# Mutations in a nanobody designed against a VapC45 PIN-like domain protein

The starting design is a 118-residue nanobody (VHH), modelled against a VapC45 PIN-like domain-containing protein from Sphingobacteriales, with its three CDRs and part of its framework at the interface. All structures and binding effects described here are computed predictions, not measurements.

Target: MEILFDRNHPKSLVEAIRLIQNLDLAEEHTVSFYDTSTNDSDLHNPVLLRLDRHRKGIEPATEILFESGFRVVAIKFPKQEPDFFDLSLVVMGMWPKILELLREKQTPFIYKCNGLLGRLIKVKE

Starting design: QVQLVEYGGGSVQAGGYLRLSCVASGSTSSIMLMGWYRQAPGKERELVASILSGGYTNYADSVKGRFTISRDNAKNTVYLQMNSLKPEDTAVYYCAALTESNPSVLYWGQGTQVTVSS

Co-folded model of the target and the binder:
């Protein structure tokens, strides 16, 4: 499964997740950024993790991605500029639940990842 | 930053066709996705079609088989070929773009009117 991160995520965090994913699981998942270098012609049921720094709601860009066939997880924080450690704890701590969601749901969706509550919250499907 | 300008709107009889174009300018090398939205009077804006930088396309169910989105990367232009038009397709059509350089923001054109009369 190819799991994509938006460019708002720190590069070192995405690399750390990639390395841990490859060591801990028998299944092969690719973890990379989504950018203009991504070969999106071959994407099947793509997954995008977005760092959503907005205080409330879902960014309009997330909606077009969902409507374009993406499974989107919007990672939310109570503050606009979480430090690297805060973001890392949320993403890594939620990683098993994110993977379970991706195994269970194969059609486009929007979920919010609330790291303070340890929950994935459905917004659309 | 990216600027989008739509062309090709107009009036047509039911069963006819139109081709819309959206010309992008500015930091166009960072565009990851372009799409067409439409908004009829009194209705919410809805996605009609989208195309990713690598050519993957997606369509609203209401236009599948009738509308085709395509792109010309050399001209930074995205097209919407609208066939078998119905009065229900009457709306203002907006071009939208998502960029790598500012992925939290969706860029919009000013819109072009499409009117389909029975």
């Amino acid at each position: 499964m190819e799991i994509l991160f938006d460019r708002n995520h720190p590069k070192s965090l995405v690399e750390a997740i990639r390395l841990i994913q490859n060591l801990d699981l028998a299944e092969e998942h690719t973890v990379s950024f989504y950018d203009t270098s991504t070969n999106d012609s071959d994407l099947h049921n793509p997954v995008l993790l977005r760092l959503d720094r907005h205080r409330k709601g879902i960014e309009p860009a997330t909606e077009i991605l969902f409507e374009s066939g993406f499974r989107v997880v919007a990672i939310k924080f109570p503050k606009q500029e979480p430090d690297f450690f805060d973001l890392s704890l949320v993403v890594m701590g939620m990683w098993p639940k994110i993977l379970e969601l991706l195994r269970e749901k194969q059609t486009p969706f929007i979920y919010k990842c609330n790291g303070l509550l340890g929950r994935l919250i459905k917004v659309k499907e | 930053q990216v600027q989008l300008v739509e062309y090709g709107g107009g009036s047509v009889q039911a069963g006819g066709y139109l081709r819309l174009s959206c010309v992008a300018s500015g930091s166009t090398s960072s565009i990851m996705l372009m799409g067409w939205y439409r908004q009829a009077p009194g209705k919410e804006r809805e996605l009609v079609a989208s195309i990713l930088s690598g050519g993957y396309t997606n369509y609203a169910d209401s236009v599948k088989g009738r509308f085709t989105i395509s792109r010309d990367n050399a001209k930074n232009t995205v097209y919407l070929q609208m066939n078998s038009l119905k009065p229900e397709d009457t709306a203002v059509y907006y071009c939208a773009a998502l960029t790598e350089s500012n992925p939290s923001v969706l860029y919009w054109g000013q819109g072009t009117q499409v009117t389909v009369s029975s």

Residues are numbered sequentially along each chain, not by an antibody scheme. Binder L33, Y37, L47 and L106 gather around I64 on a target helix. In CDR2, L52 lies against target D40 and F70, while S53 and the G54 backbone hydrogen-bond to D40. CDR1 M32 rests on target Y34 and D35, and CDR3 E100, P103 and S104 form hydrogen bonds with target T36, R50, N8 and E59. Each trial mutates the best design so far and is compared with it.

Trial 1. S30V, G55A, Y56F and L98P have a strongly negative predicted effect and are dropped. The first three positions only graze the target, whereas CDR3 L98 packs against target L65. Proline could remove that packing and distort the loop, but the variant has no reliable pose and the cause is unresolved.

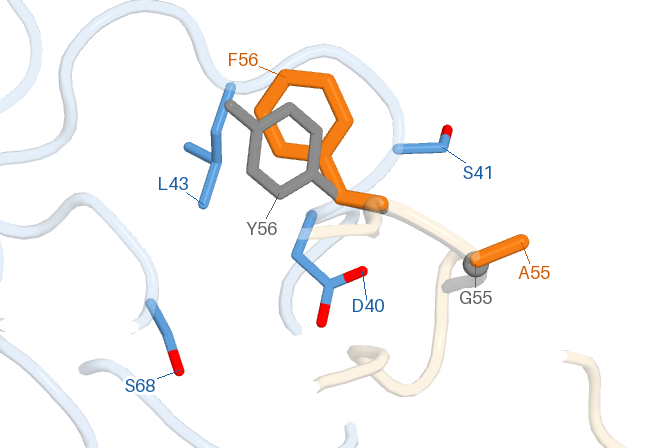
Y56F and G55A laid onto the earlier pose near target D40, S41, L43 and S68, with old side chains gray, new ones orange and target residues blue. Here and below, any dashes link polar atoms that lie close in one sampled model; some don't hold up in repeat predictions, and the text doesn't count them.

Trial 2. For S53R with L106Y, the predicted effect is strongly negative, and neither is kept. S53 hydrogen-bonds to target D40, and CDR3 L106 covers target I64. No dependable pose remains. Arginine might seem suited to an aspartate partner, but either larger side chain may crowd its site.

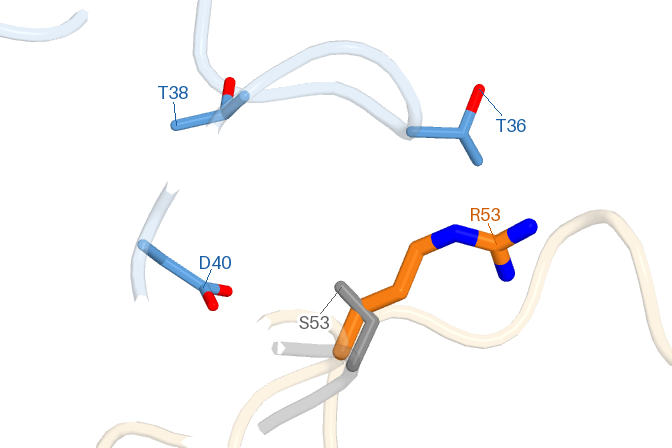
S53R beside target T36, T38 and D40.

Trial 3. N102D and S104D, both in CDR3, give a negative predicted effect and are discarded. N102 has no lasting target contact, while S104 hydrogen-bonds to target N8 and E59. The pair adds negative charge to the loop, but with the pose uncertain, neither aspartate can be singled out.

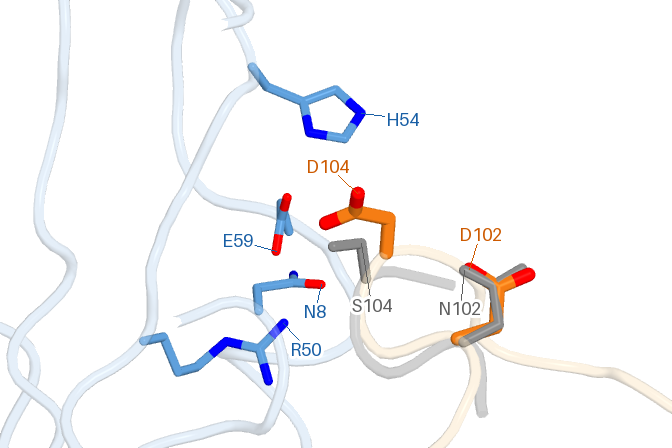
S104D and N102D laid onto the earlier pose near target N8, R50, H54 and E59.

Trial 4. The predicted effect of L52N with L106W is strongly negative, so the starting design stays. The variant cannot be placed with confidence. Polar asparagine may replace leucine poorly against target F70, and tryptophan may be too bulky beside target I64.

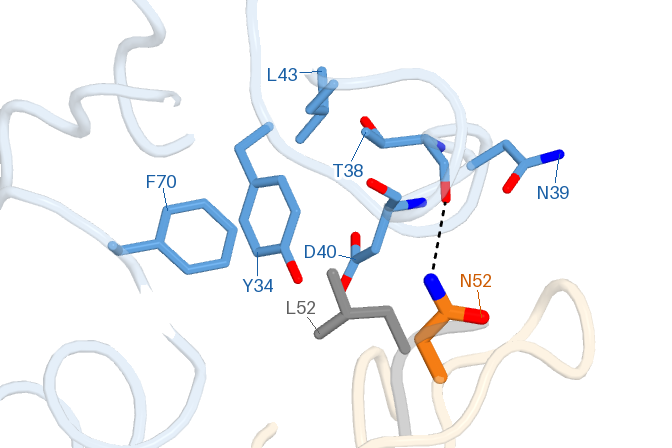
L52N among target Y34, D40, L43 and F70.

Trial 5. L52V and L98V are set aside, with a strongly negative predicted effect. Both remain hydrophobic, but valine is shorter and branches nearer the backbone. It may fail to reach target F70 from position 52 or target L65 from position 98, although there is no trustworthy pose to check.

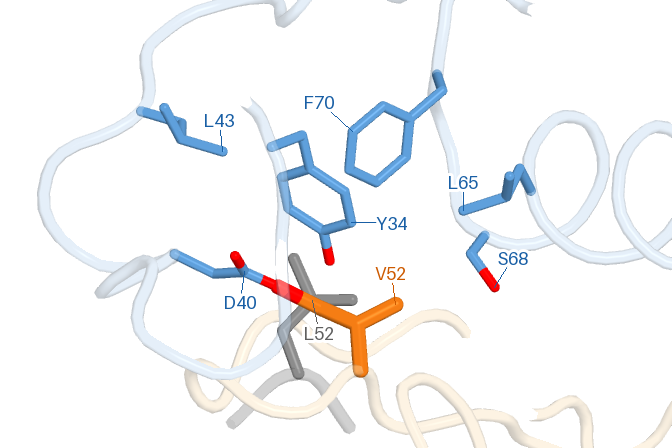
L52V near target D40, L65, S68 and F70.

Trial 6. Y56R alone has a positive predicted effect and is carried forward. The CDR2 tyrosine only brushes target D40, L43 and S68. Arginine hydrogen-bonds to the backbone of target L43 and packs against P46. Its long, flexible side chain, tipped with hydrogen-bond donors, probably reaches a carbonyl that the ring cannot use.

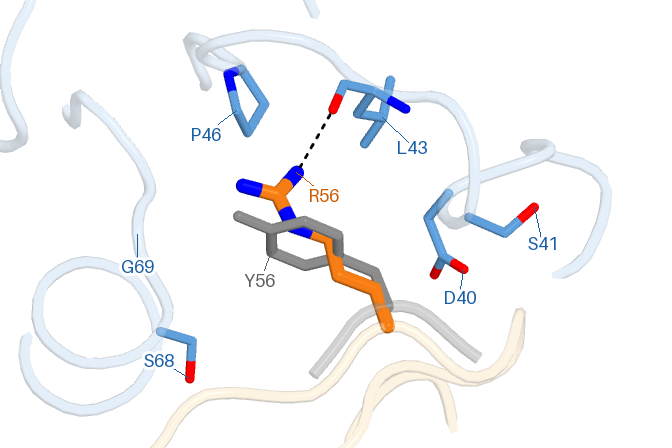
Y56R with target D40, L43, P46 and S68.

Trial 7. With S30R, G55N, L98M and N102R, the predicted effect is positive, and all four enter the best design so far. M98 packs against target A61, where leucine met L65. R30 and N55 touch the target only lightly, and R102 makes no steady contact. Binder L33 now reaches target L65, M32 reaches T36, and the G54 backbone bonds to S41. Closer seating or added positive charge near an acidic surface could explain the gain, but no mutation is isolated.

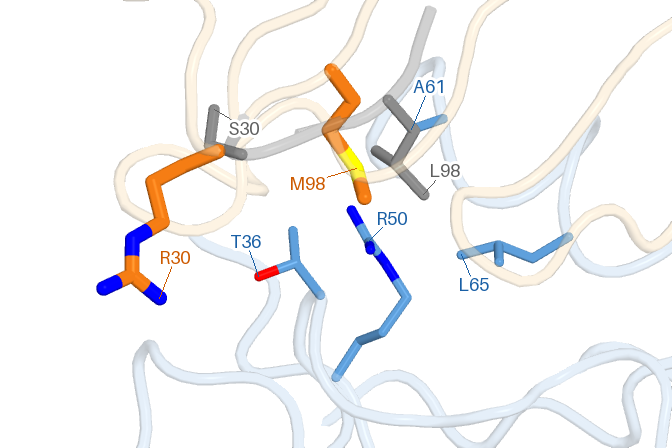
L98M and S30R with target T36, R50, A61 and L65.

Trial 8. S101T and P103R produce a negative predicted effect and are not retained. Position 101 skims target N8 either way. P103 packs against target D6 and N8, and its backbone bonds to target R50, whereas R103 keeps no stable contact. The bond from binder S104 to N8 also disappears, as does L33 packing on L65. Proline's rigidity may hold CDR3 in place.

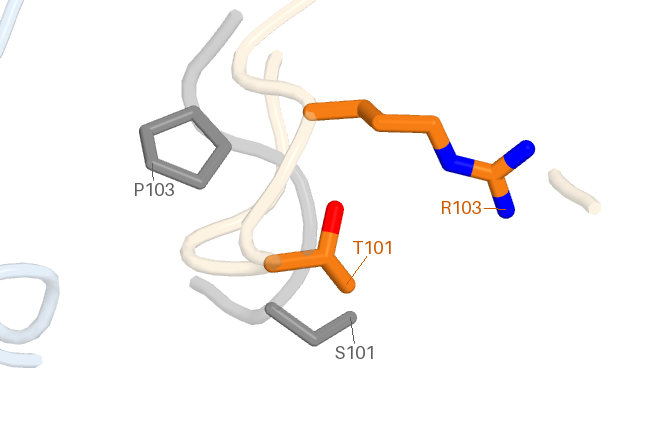
P103R and S101T, with the old binder laid onto the new pose and no target residue close enough to draw.

Trial 9. Combining R30S, S50T, S53D and N58D gives a strongly negative predicted effect, and the set is dropped. Beforehand, R30 and S53 lie by target T36, S50 bonds to S68, and N58 rests on E67 and S68. Afterwards, no reliable pose is found. The new aspartates may be repelled by target D40 and E67.

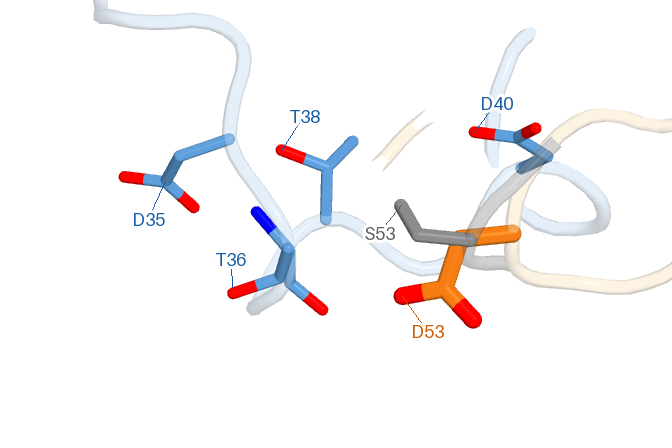
S53D near target D35, T36, T38 and D40.

Trial 10. L33Y with G54M is negative in predicted effect and is discarded. Y33 keeps leucine's contact with target I64 but loses L65. M54 lies against target S37, T38 and N39, giving up glycine's backbone bonds to D40 and S41. Framework Y37 and L47 also lose their packing on the target helix, suggesting that added bulk shifts the binder.

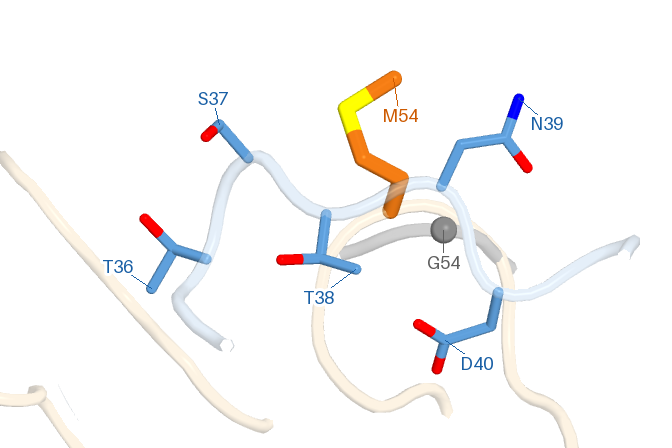
G54M with target S37, T38, N39 and D40.

Trial 11. On its own, S104T has a negative predicted effect, so serine stays. Serine hydrogen-bonds to target N8 and E59, whereas threonine merely brushes E59. The hydroxyl is conserved, but the extra methyl group probably prevents it from adopting the same geometry.

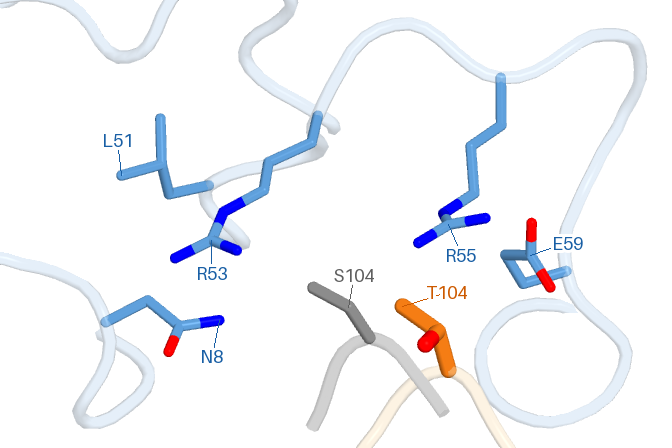
S104T near target N8, R53 and E59.

Trial 12. For L52F and E100Q, the predicted effect is strongly negative, and neither is adopted. F52 retains target F70 and adds L65 and S68, but leaves D40. Q100 removes a like-charge pairing with target D35 and still bonds to the T36 backbone, but loses the bond to its side chain. Binder L33, L47 and G54 also lose contacts, while Y37, S53 and R56 gain some. Relieving a repulsion and enlarging a hydrophobic group evidently do not compensate for the altered fit.

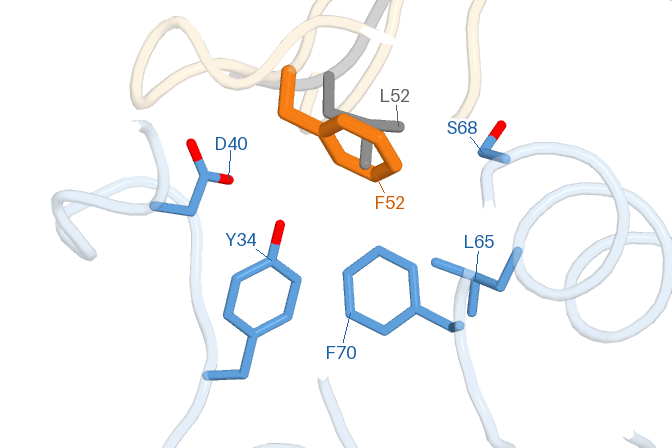
L52F among target D40, L65, S68 and F70.

Trial 13. R30L, L33F, S50H and S104L together have a negative predicted effect and are dropped. L30 still grazes target T36, and H50 preserves the bond to S68. F33 loses target L65, as tyrosine did, while L104 trades hydrogen bonds to N8 and E59 for packing on E59. Binder M32 moves from target Y34, D35 and T36 to A61. Any of these changes could contribute.

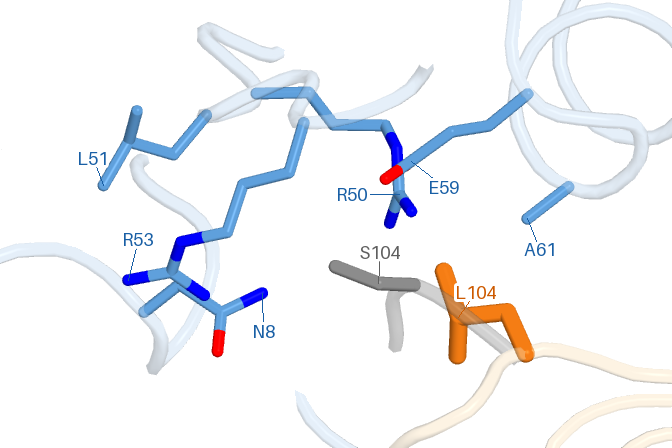
S104L near target N8, R50, R53 and E59.

Trial 14. S104D with V105I yields a positive predicted effect, and both are carried forward. D104 gives up serine's hydrogen bonds and sits loosely near target N8, R50, R53, H54 and E59. Position 105 has no steady contact before or after. Binder Y37 gains a bond to target E63, and E100 packs against R7. The nearby target arginines may favor aspartate, though direct contacts do not explain the gain. S104D also appeared in trial 3, with D102 rather than R102 and in a different background, so context seems to matter.

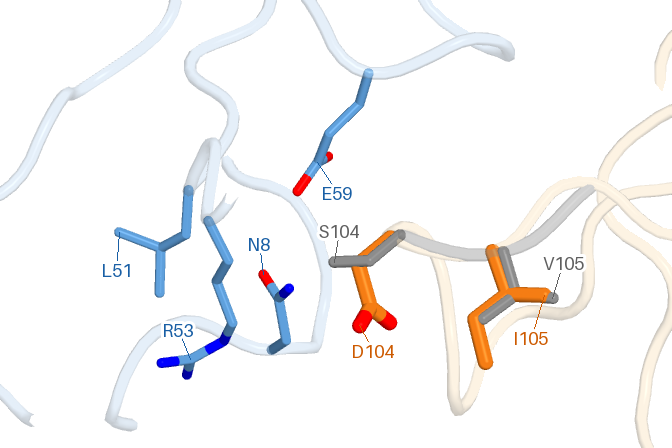
S104D and V105I with target N8, L51, R53 and E59.

Trial 15. The predicted effect of M32Y, S53K, E100Y and P103E is strongly negative, and none is kept. M32, S53 and E100 all meet target T36, while P103 engages D6, N8 and R50. No confident pose survives, plausibly because larger side chains crowd the T36 loop and CDR3 loses its proline.

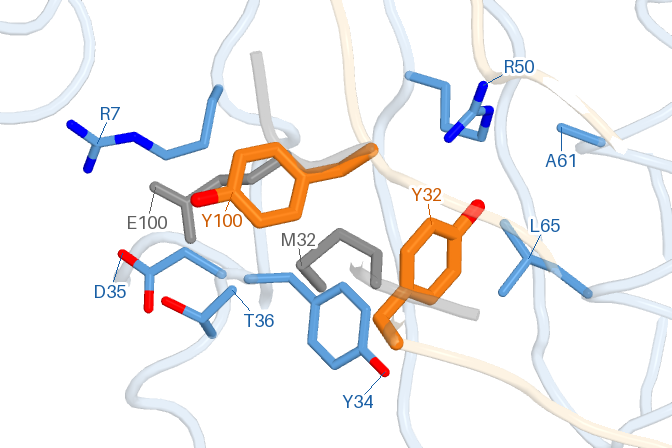
E100Y and M32Y near target R7, Y34, D35 and T36.

The best design overall is that of trial 14, carrying S30R, G55N, Y56R, L98M, N102R, S104D and V105I. Its interface is modelled with confidence, and its predicted binding is far better than that of the starting design.

Final design: QVQLVEYGGGSVQAGGYLRLSCVASGSTSRIMLMGWYRQAPGKERELVASILSGNRTNYADSVKGRFTISRDNAKNTVYLQMNSLKPEDTAVYYCAAMTESRPDILYWGQGTQVTVSS

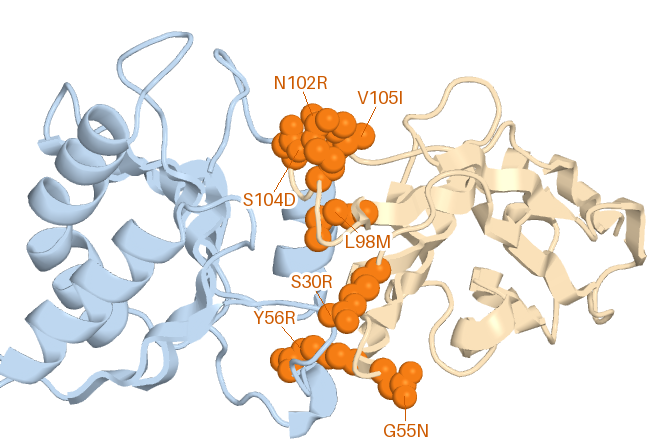
The final complex, with the target pale blue, the binder pale orange and side chains that differ from the start shown as orange spheres.

For this target, the predictions favor a hydrophobic core of binder L33, Y37, L47, M98 and L106 over target A61, I64 and L65, with L52 against F70. Around it, they favor small CDR2 residues (S50, S53 and G54) and arginine at 56, which hydrogen-bonds to the backbone of target D40, L43 and S68. R56 is the only gain isolated by a single mutation. M32 and E100 hold the target loop at Y34 to T36, and P103 anchors CDR3 near R50. Position 104 accepts serine or, in the final context, aspartate, while threonine is disfavored. The predictions also argue against aromatics at 33, 52 or 106, shorter residues at 52, bulk or charge at 53 and 54, and replacing P103, although these cautions all rest on combined mutations.